# Binding a strand edge and its neighbouring helix in MBBWO_12850

The edge of a β-strand offers backbone hydrogen bonds, but a partner must compete with water for them while accommodating the surrounding side chains. In the UPF0254 protein MBBWO_12850 from *Methanobrevibacter*, the C-terminal strand and a neighbouring helix posed this problem on a surface where hydrophobic and charged residues lay side by side.

Target sequence: MIKIATAECFTHGKIGNELHALGQSYEGKFGCEYIKNPEKYGGFNYSEISVTCSLFIPTIDAVKTILRVPNPPEPKELIKGIKVYDEYGDKEVSKVMAKAVKKLTNCDIAIGTTAGIGRGGISVVTDELEITTTTNINADLRENNSFDLLKRQESGIKKAIEIILLLLNNDFKKLESIENIEIIKK

Starting minibinder sequence: NPVLFGGASVDMDGNELRIRRDKPGPPAFIEEAFRYFDEAKARGITDPEERRAFIAAKIRAHNAA

In silico complex, binder last:
């Protein structure tokens, strides 16, 4: 059994929902929206997935109090408490959020996502690896353009799921081909 | 001073192996870099600069082959 937890901002908890539906073999409208044909990534038994926790963490206060991160990187600005960073800050905070939810839940794989100004940040953290990337779509949360924000969100959800499924199948060749990726091994 | 390995940048950040790839390209041999890192640890190389030198030498030998 592989325990997975998520702390998500701009992806709205959808990564956790997808992985939960995949692990439970849910079908139809109750099933996966984004994950099609997961067997194409390899022979991993997806019924081994246990999503232990999926948190929607949009505000700086939730990062501090729910994720128990007392001194997060300072946001560029706040919109009704919603943390807004540039792309560098988004990558940093996504990593902080992933590490925090991993510590709180003792999961095997933790995901953190946040996106303010730019392509956003996506981090996937295990005991041995810290993987950080961006979406492929540039947007600005302050402009409040739902079409642009949705396109960035969809890019982020798909890219995060790709990384997780590649990790589950030990496909490091495809993992290293992902654009704008950083991998830290401990 | 990172070392290039199949289009990826490989370096040390303290005692951690860092691999970065900005653009798609040929295989970066990331599993080989992981193996070199694990080998350094197994040999008891604890100094970050010494680990960096060990891994860089292994990558350069691989690239020359």
């Amino acid at each position: 059994m592989i325990k997975i937890a998520t702390a998500e901002c701009f992806t709205h908890g959808k990564i956790g929902n997808e992985l939960h539906a995949l692990g439970q073999s849910y079908e139809g409208k109750f099933g996966c929206e984004y994950i099609k044909n997961p067997e194409k990534y390899g022979g991993f038994n997806y019924s081994e997935i246990s999503v232990t926790c999926s948190l929607f963490i949009p505000t700086i206060d939730a990062v501090k109090t729910i994720l128990r991160v007392p001194n997060p990187p300072e946001p560029k600005e706040l919109i009704k408490g919603i943390k807004v960073y540039d792309e560098y800050g988004d990558k940093e905070v996504s990593k902080v959020m992933a590490k925090a939810v991993k510590k709180l839940t003792n999961c095997d794989i933790a995901i953190g996502t946040t996106a303010g100004i730019g392509r956003g940040g996506i981090s996937v953290v295990t005991d041995e690896l810290e993987i950080t990337t961006t979406t492929n779509i540039n947007a600005d949360l302050r402009e409040n353009n739902s079409f642009d924000l949705l396109k960035r969100q969809e890019s982020g959800i798909k890219k995060a799921i790709e990384i997780i499924l590649l990790l589950l199948n030990n496909d490091f060749k495809k993992l290293e081909s992902i654009e704008n990726i950083e991998i830290i091994k401990k | 001073n990172p070392v290039l390995f199949g289009g990826a940048s490989v370096d040390m950040d303290g005692n951690e192996l860092r691999i970065r790839r900005d653009k798609p390209g040929p295989p970066a041999f990331i599993e080989e870099a992981f193996r070199y890192f694990d080998e350094a640890k197994a040999r008891g190389i604890t100094d970050p600069e010494e680990r960096r030198a060990f891994i860089a030498a292994k990558i350069r030998a691989h690239n020359a082959a």

All structures and binding effects described here were computed rather than measured. Substitutions refer to the 65-residue binder, and every residue numbered above 65 belongs to the target.

## Trial 1: E16I, A28K and F34W

Together, E16I, A28K and F34W were predicted to destabilize the complex greatly relative to the starting design. E16 had rested against the target's I184 and K186, the A28 backbone had hydrogen-bonded to E176, and F34 had nestled among L129, F172, I183 and K185. Tryptophan may have fitted that patch poorly, but the variant could not be placed reliably.

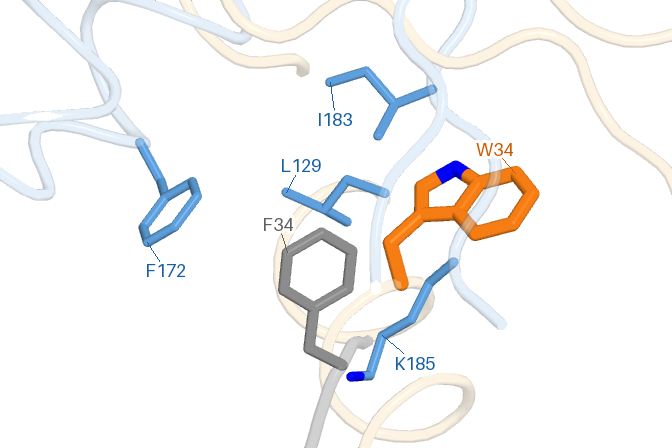
F34W overlaid on the earlier pose, with the old side chain gray, the new one orange, and target residues L129, F172, I183 and K185 blue. Dashes in these pictures mark polar contacts in a single prediction; the discussion ignores those that don't recur across predictions.

## Trial 2: L17F, E31D and F37Y

Large destabilization was also predicted for L17F, E31D and F37Y. L17, in the binder's third strand, had paired its backbone with K185; in the first helix, E31 had contacted F172, and F37 had lain against K185 and K186. Added bulk near the target's terminus was a possible cause, although no dependable arrangement emerged.

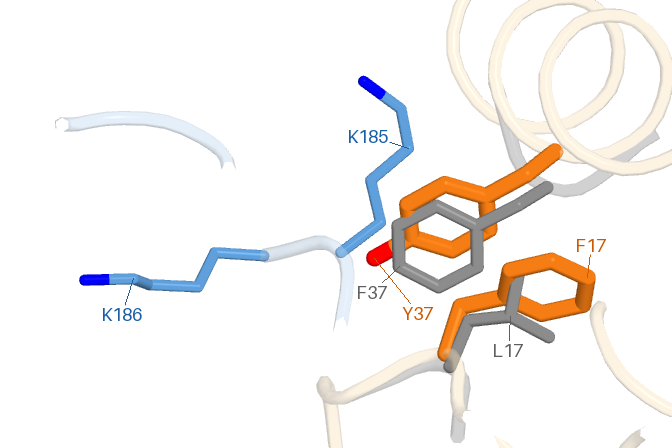
L17F and F37Y beside target K185 and K186.

## Trial 3: E31D and F34H

Combining E31D with F34H was predicted to destabilize the complex severely. Both original residues had touched F172, and their replacements' contacts were uncertain. A shorter acid and a more polar ring would plausibly cover this hydrophobic surface less well.

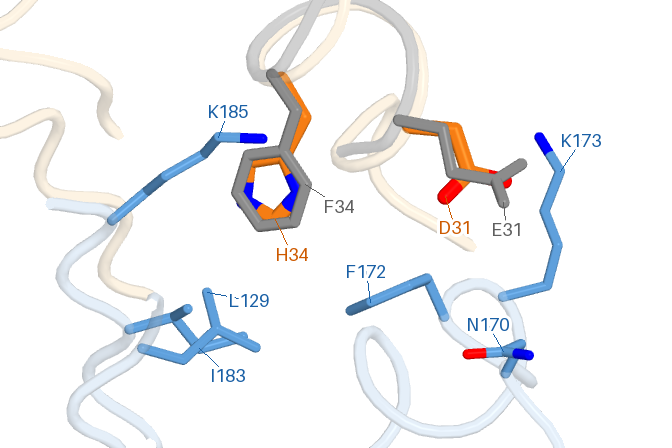
F34H and E31D with target residues including L129, F172 and I183.

## Trial 4: P27N and E32D

P27N and E32D were predicted to stabilize the complex, and both were carried forward in the best design so far. Loop residue P27 had only grazed E176, whereas N27 made no persistent target contact, nor did either acid at helix position 32. Elsewhere, E16 lost its close approach to the like-charged E130, and A28 lost its hydrogen bond to E176. Reduced repulsion may have contributed, but neither substitution could be credited alone.

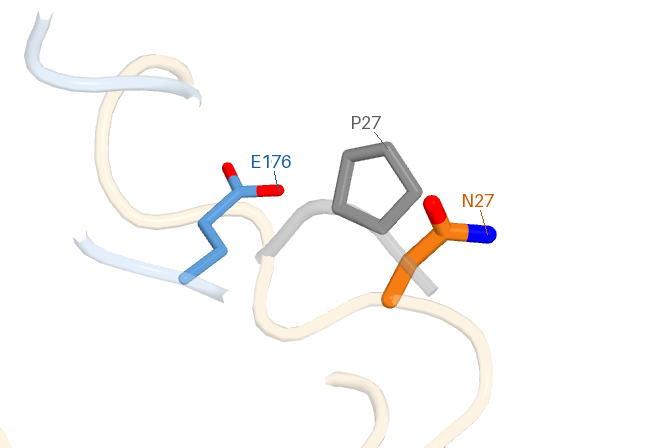
P27N beside target E176.

## Trial 5: L17F, F37E and D38R

Against the new best design, L17F, F37E and D38R brought a large predicted destabilization. All three positions had engaged K185, through backbone pairing, packing or, for D38, a salt bridge. The new geometry was unresolved, but arginine would be expected to repel the lysine that aspartate had attracted.

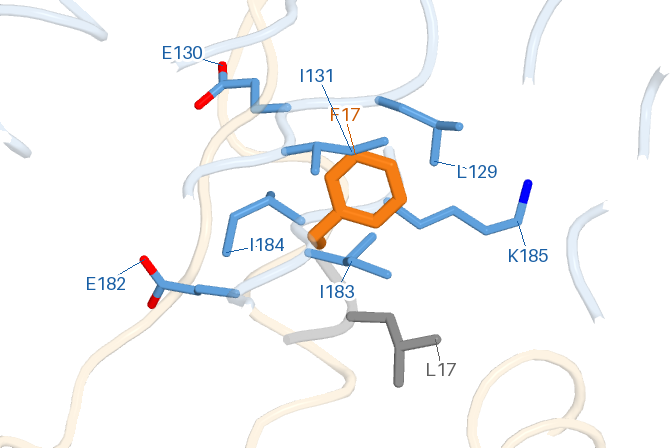
L17F superimposed on the earlier pose, near target L129, I183 and K185.

## Trial 6: E16R, I30L and F34Y

The variant carrying E16R, I30L and F34Y was predicted to destabilize the complex sharply. E16 had contacted I184 and K186, while I30 and F34 had shared I183. Positive charge near K186 or an altered hydrophobic fit could have been responsible; no trustworthy placement distinguished these possibilities.

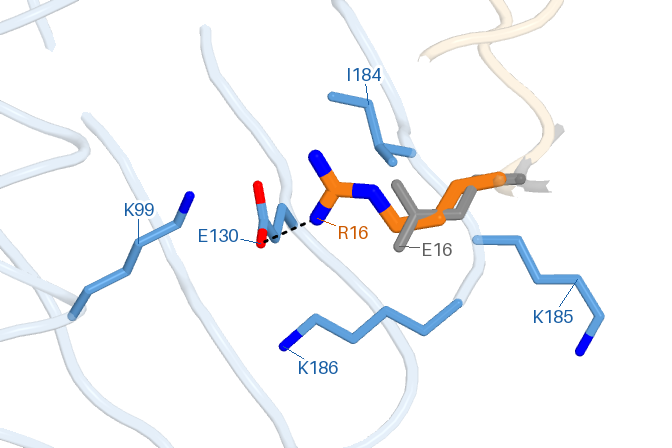
E16R with target residues including E130, I184 and K186.

## Trial 7: I19V and D22F

With I19V and D22F, the modelled complex was strongly destabilized. I19 and D22 had formed backbone hydrogen bonds with I183 and N180, respectively. Both replacements could in principle make such bonds, so the old contacts did not explain the result, and the new ones remained uncertain.

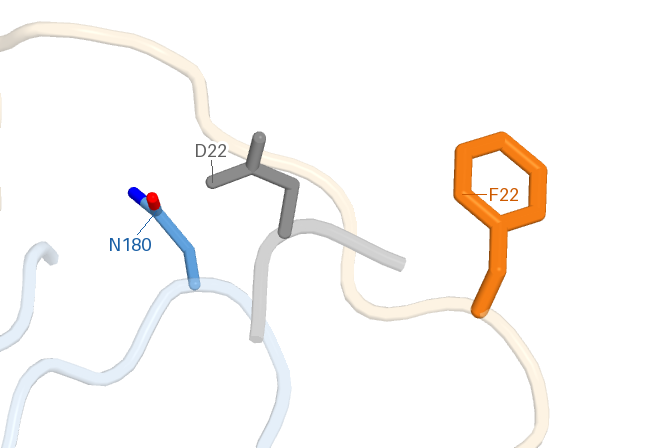
D22F overlaid on the earlier pose beside target N180.

## Trial 8: I19H and R21W

I19H and R21W were predicted to destabilize the complex greatly. I19 had paired with I183, and R21 with N180 and I181, while also hydrogen-bonding to the E176 backbone. Tryptophan probably could not reproduce arginine's flexible reach, though the variant lacked a reliable binding position.

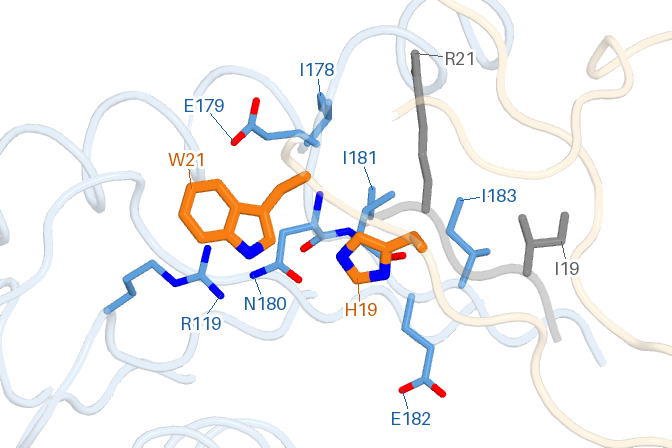
R21W and I19H on the earlier pose, near target N180, I181 and I183.

## Trial 9: I19R and I30R

Severe predicted destabilization followed I19R and I30R. Both isoleucines had engaged I183, I19 through its backbone and I30 through packing. No clear bound arrangement was obtained, but introducing long, charged side chains beside this hydrophobic residue may have been costly.

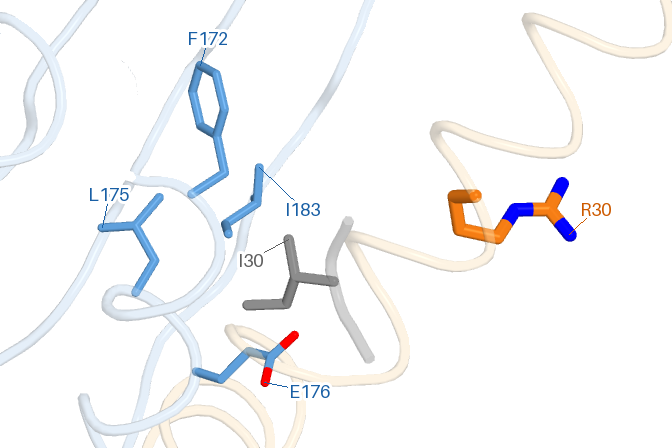
I30R on the earlier pose, with target F172, L175, E176 and I183.

## Trial 10: E31Y, F37V and D38I

E31Y, F37V and D38I were together predicted to destabilize the complex substantially. E31 had contacted F172 and K173, while F37 and D38 had met K185. Although the new contacts were unresolved, valine offered less packing surface than phenylalanine, and isoleucine could not form a salt bridge.

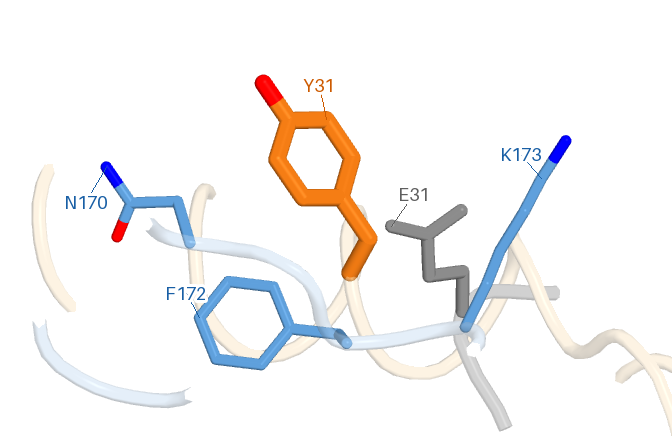
E31Y beside target N170, F172 and K173.

## Trial 11: R18W, A28K and F37E

For R18W, A28K and F37E, the prediction was again strong destabilization. R18 had lain across E182 and I184, A28 against E176, and F37 against the terminal lysines. The variant had no dependable placement, suggesting that potential charge pairs at positions 28 and 37 did not offset what was lost.

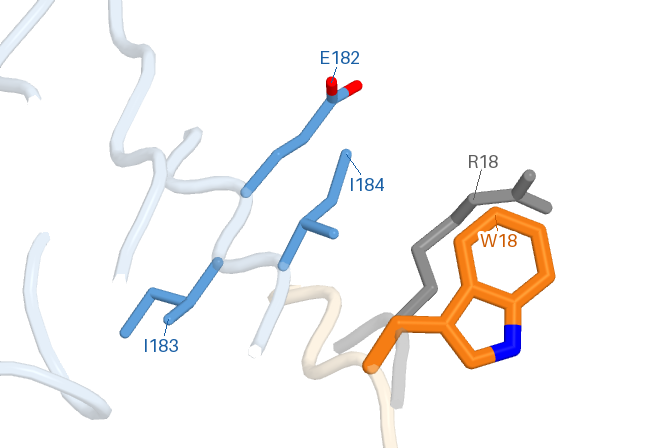
R18W with target E182, I183 and I184.

## Trial 12: I30Y, E31N and F37D

Introducing I30Y, E31N and F37D was predicted to destabilize the complex heavily. The original helix residues had covered surfaces from F172 and E176 to K186. Crowding at position 30 or lost aromatic packing at 37 was plausible, but the new interface could not be defined.

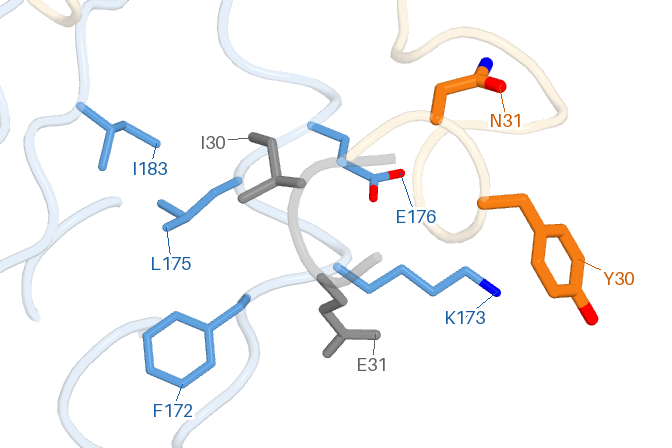
E31N and I30Y on the earlier pose, near target F172, K173, E176 and I183.

## Trial 13: F34V and D38N

F34V and D38N produced a large predicted destabilization. V34 retained contact with K185 but no longer reached L129, F172 or I183, and N38 merely brushed K185 where aspartate had formed a salt bridge. R21 gained packing with E176 and P24 with S177, while E16 again approached E130. Lost hydrophobic coverage was a likely contributor, although inseparable from the lost charge pair.

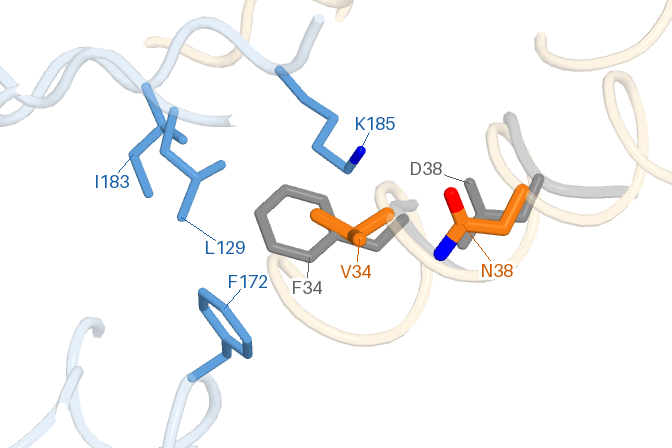
F34V and D38N with target L129, F172, I183 and K185.

## Trial 14: S9L and E49A

S9L and E49A were predicted to destabilize the complex greatly. Neither S9, in the second strand, nor E49, in the second helix, had consistently touched the target. The variant could not be positioned with confidence, and the contacts offered no explanation.

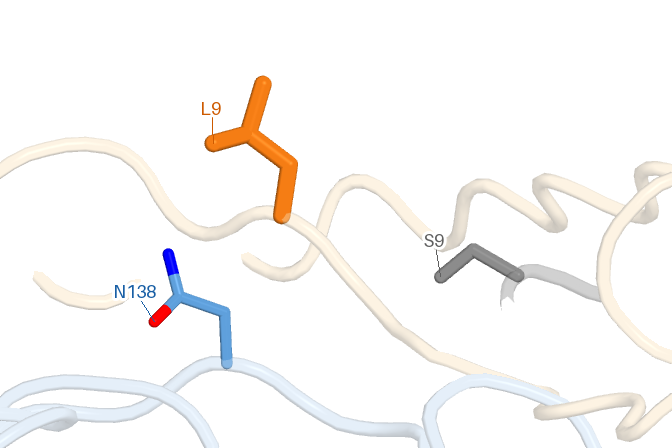
S9L overlaid on the earlier pose, with target N138.

## Trial 15: S9R, R35E and E39Q

S9R, R35E and E39Q were predicted to stabilize the complex and joined the best design so far. None of these positions made lasting target contact before or after substitution. Elsewhere, P24 gained contact with S177 and K41 approached the like-charged K185, while R20 lost a salt bridge with E182 and A28 its packing against E176. These mixed changes left the gain unexplained; an indirect effect on binder conformation or charge distribution was possible.

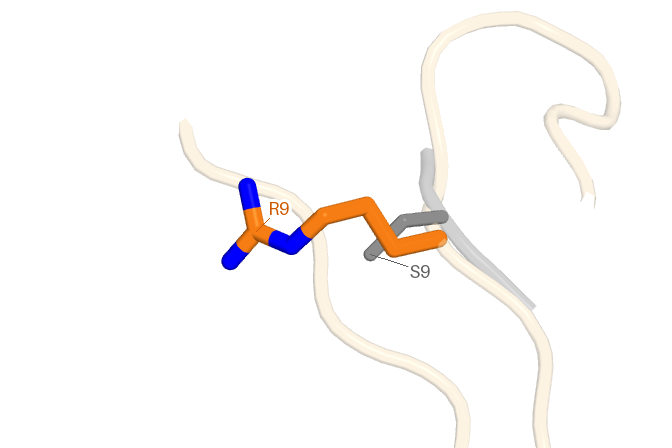
S9R, with no target residue near enough to be drawn.

## Trial 16: L17K and R21V

Relative to that updated design, L17K and R21V strongly destabilized the predicted complex. L17 had paired with K185, and R21 with N180 and I181, at opposite ends of the strand. The new contacts were uncertain, but valine probably could not maintain R21's additional hydrogen bond to E176.

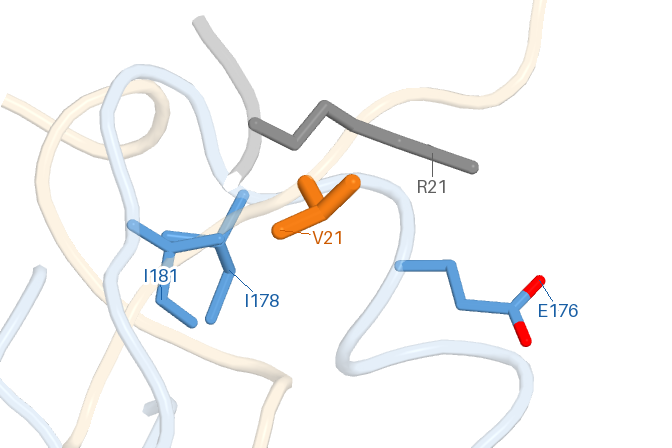
R21V on the earlier pose, with target E176, I178 and I181.

## Trial 17: E16L, D22H and F37R

E16L, D22H and F37R were predicted to destabilize the complex severely. E16 and F37 had both contacted K186, and the D22 backbone had bonded to N180. Arginine may have been repelled by the terminal lysines, although no reliable structure supported this inference.

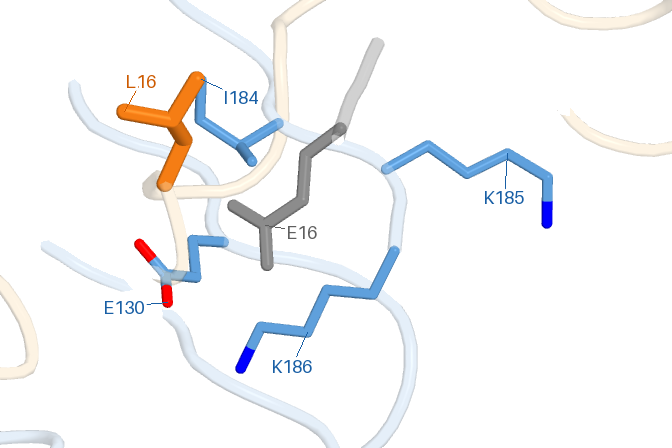
E16L on the earlier pose, with target E130, I184, K185 and K186.

## The overall best design and the target's preferences

The overall best design combined P27N and E32D with S9R, R35E and E39Q, which together were predicted to stabilize the complex greatly relative to the start.

Final sequence: NPVLFGGARVDMDGNELRIRRDKPGPNAFIEDAFEYFDQAKARGITDPEERRAFIAAKIRAHNAA

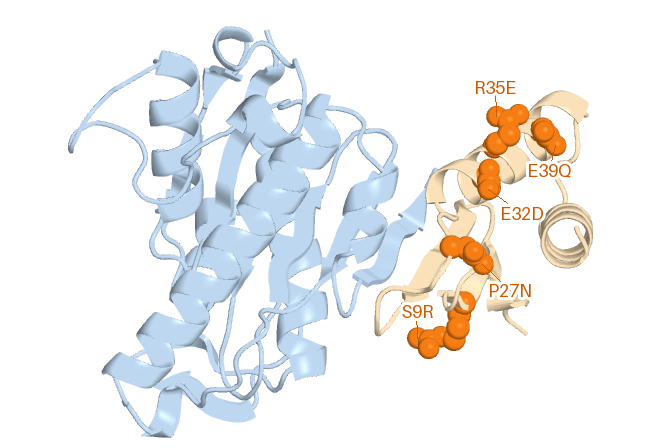
The final complex, with the target pale blue, the binder pale orange and side chains differing from the start as orange spheres.

The predictions favored preserving backbone pairing from binder L17, I19, R21 and D22 to target K185, I183, I181 and N180, with arginine at 21 also reaching E176. Alongside this pairing, the long side chains of E16, R18 and R20 covered the target's strand. In the helix, the favored residues were isoleucine at 30 and phenylalanine at 34 over F172 and I183, and phenylalanine at 37 against the terminal lysines. E31 and D38 were retained, although the salt bridge from D38 was absent from the final model.

The predictions disfavored combinations that resized these hydrophobic residues, made them polar or charged, or replaced R21. Because no substitution was tested alone, these individual preferences remained inferences. Both predicted gains came from polar substitutions outside the main contacts, although trial 14 showed that changes away from the interface could also be costly.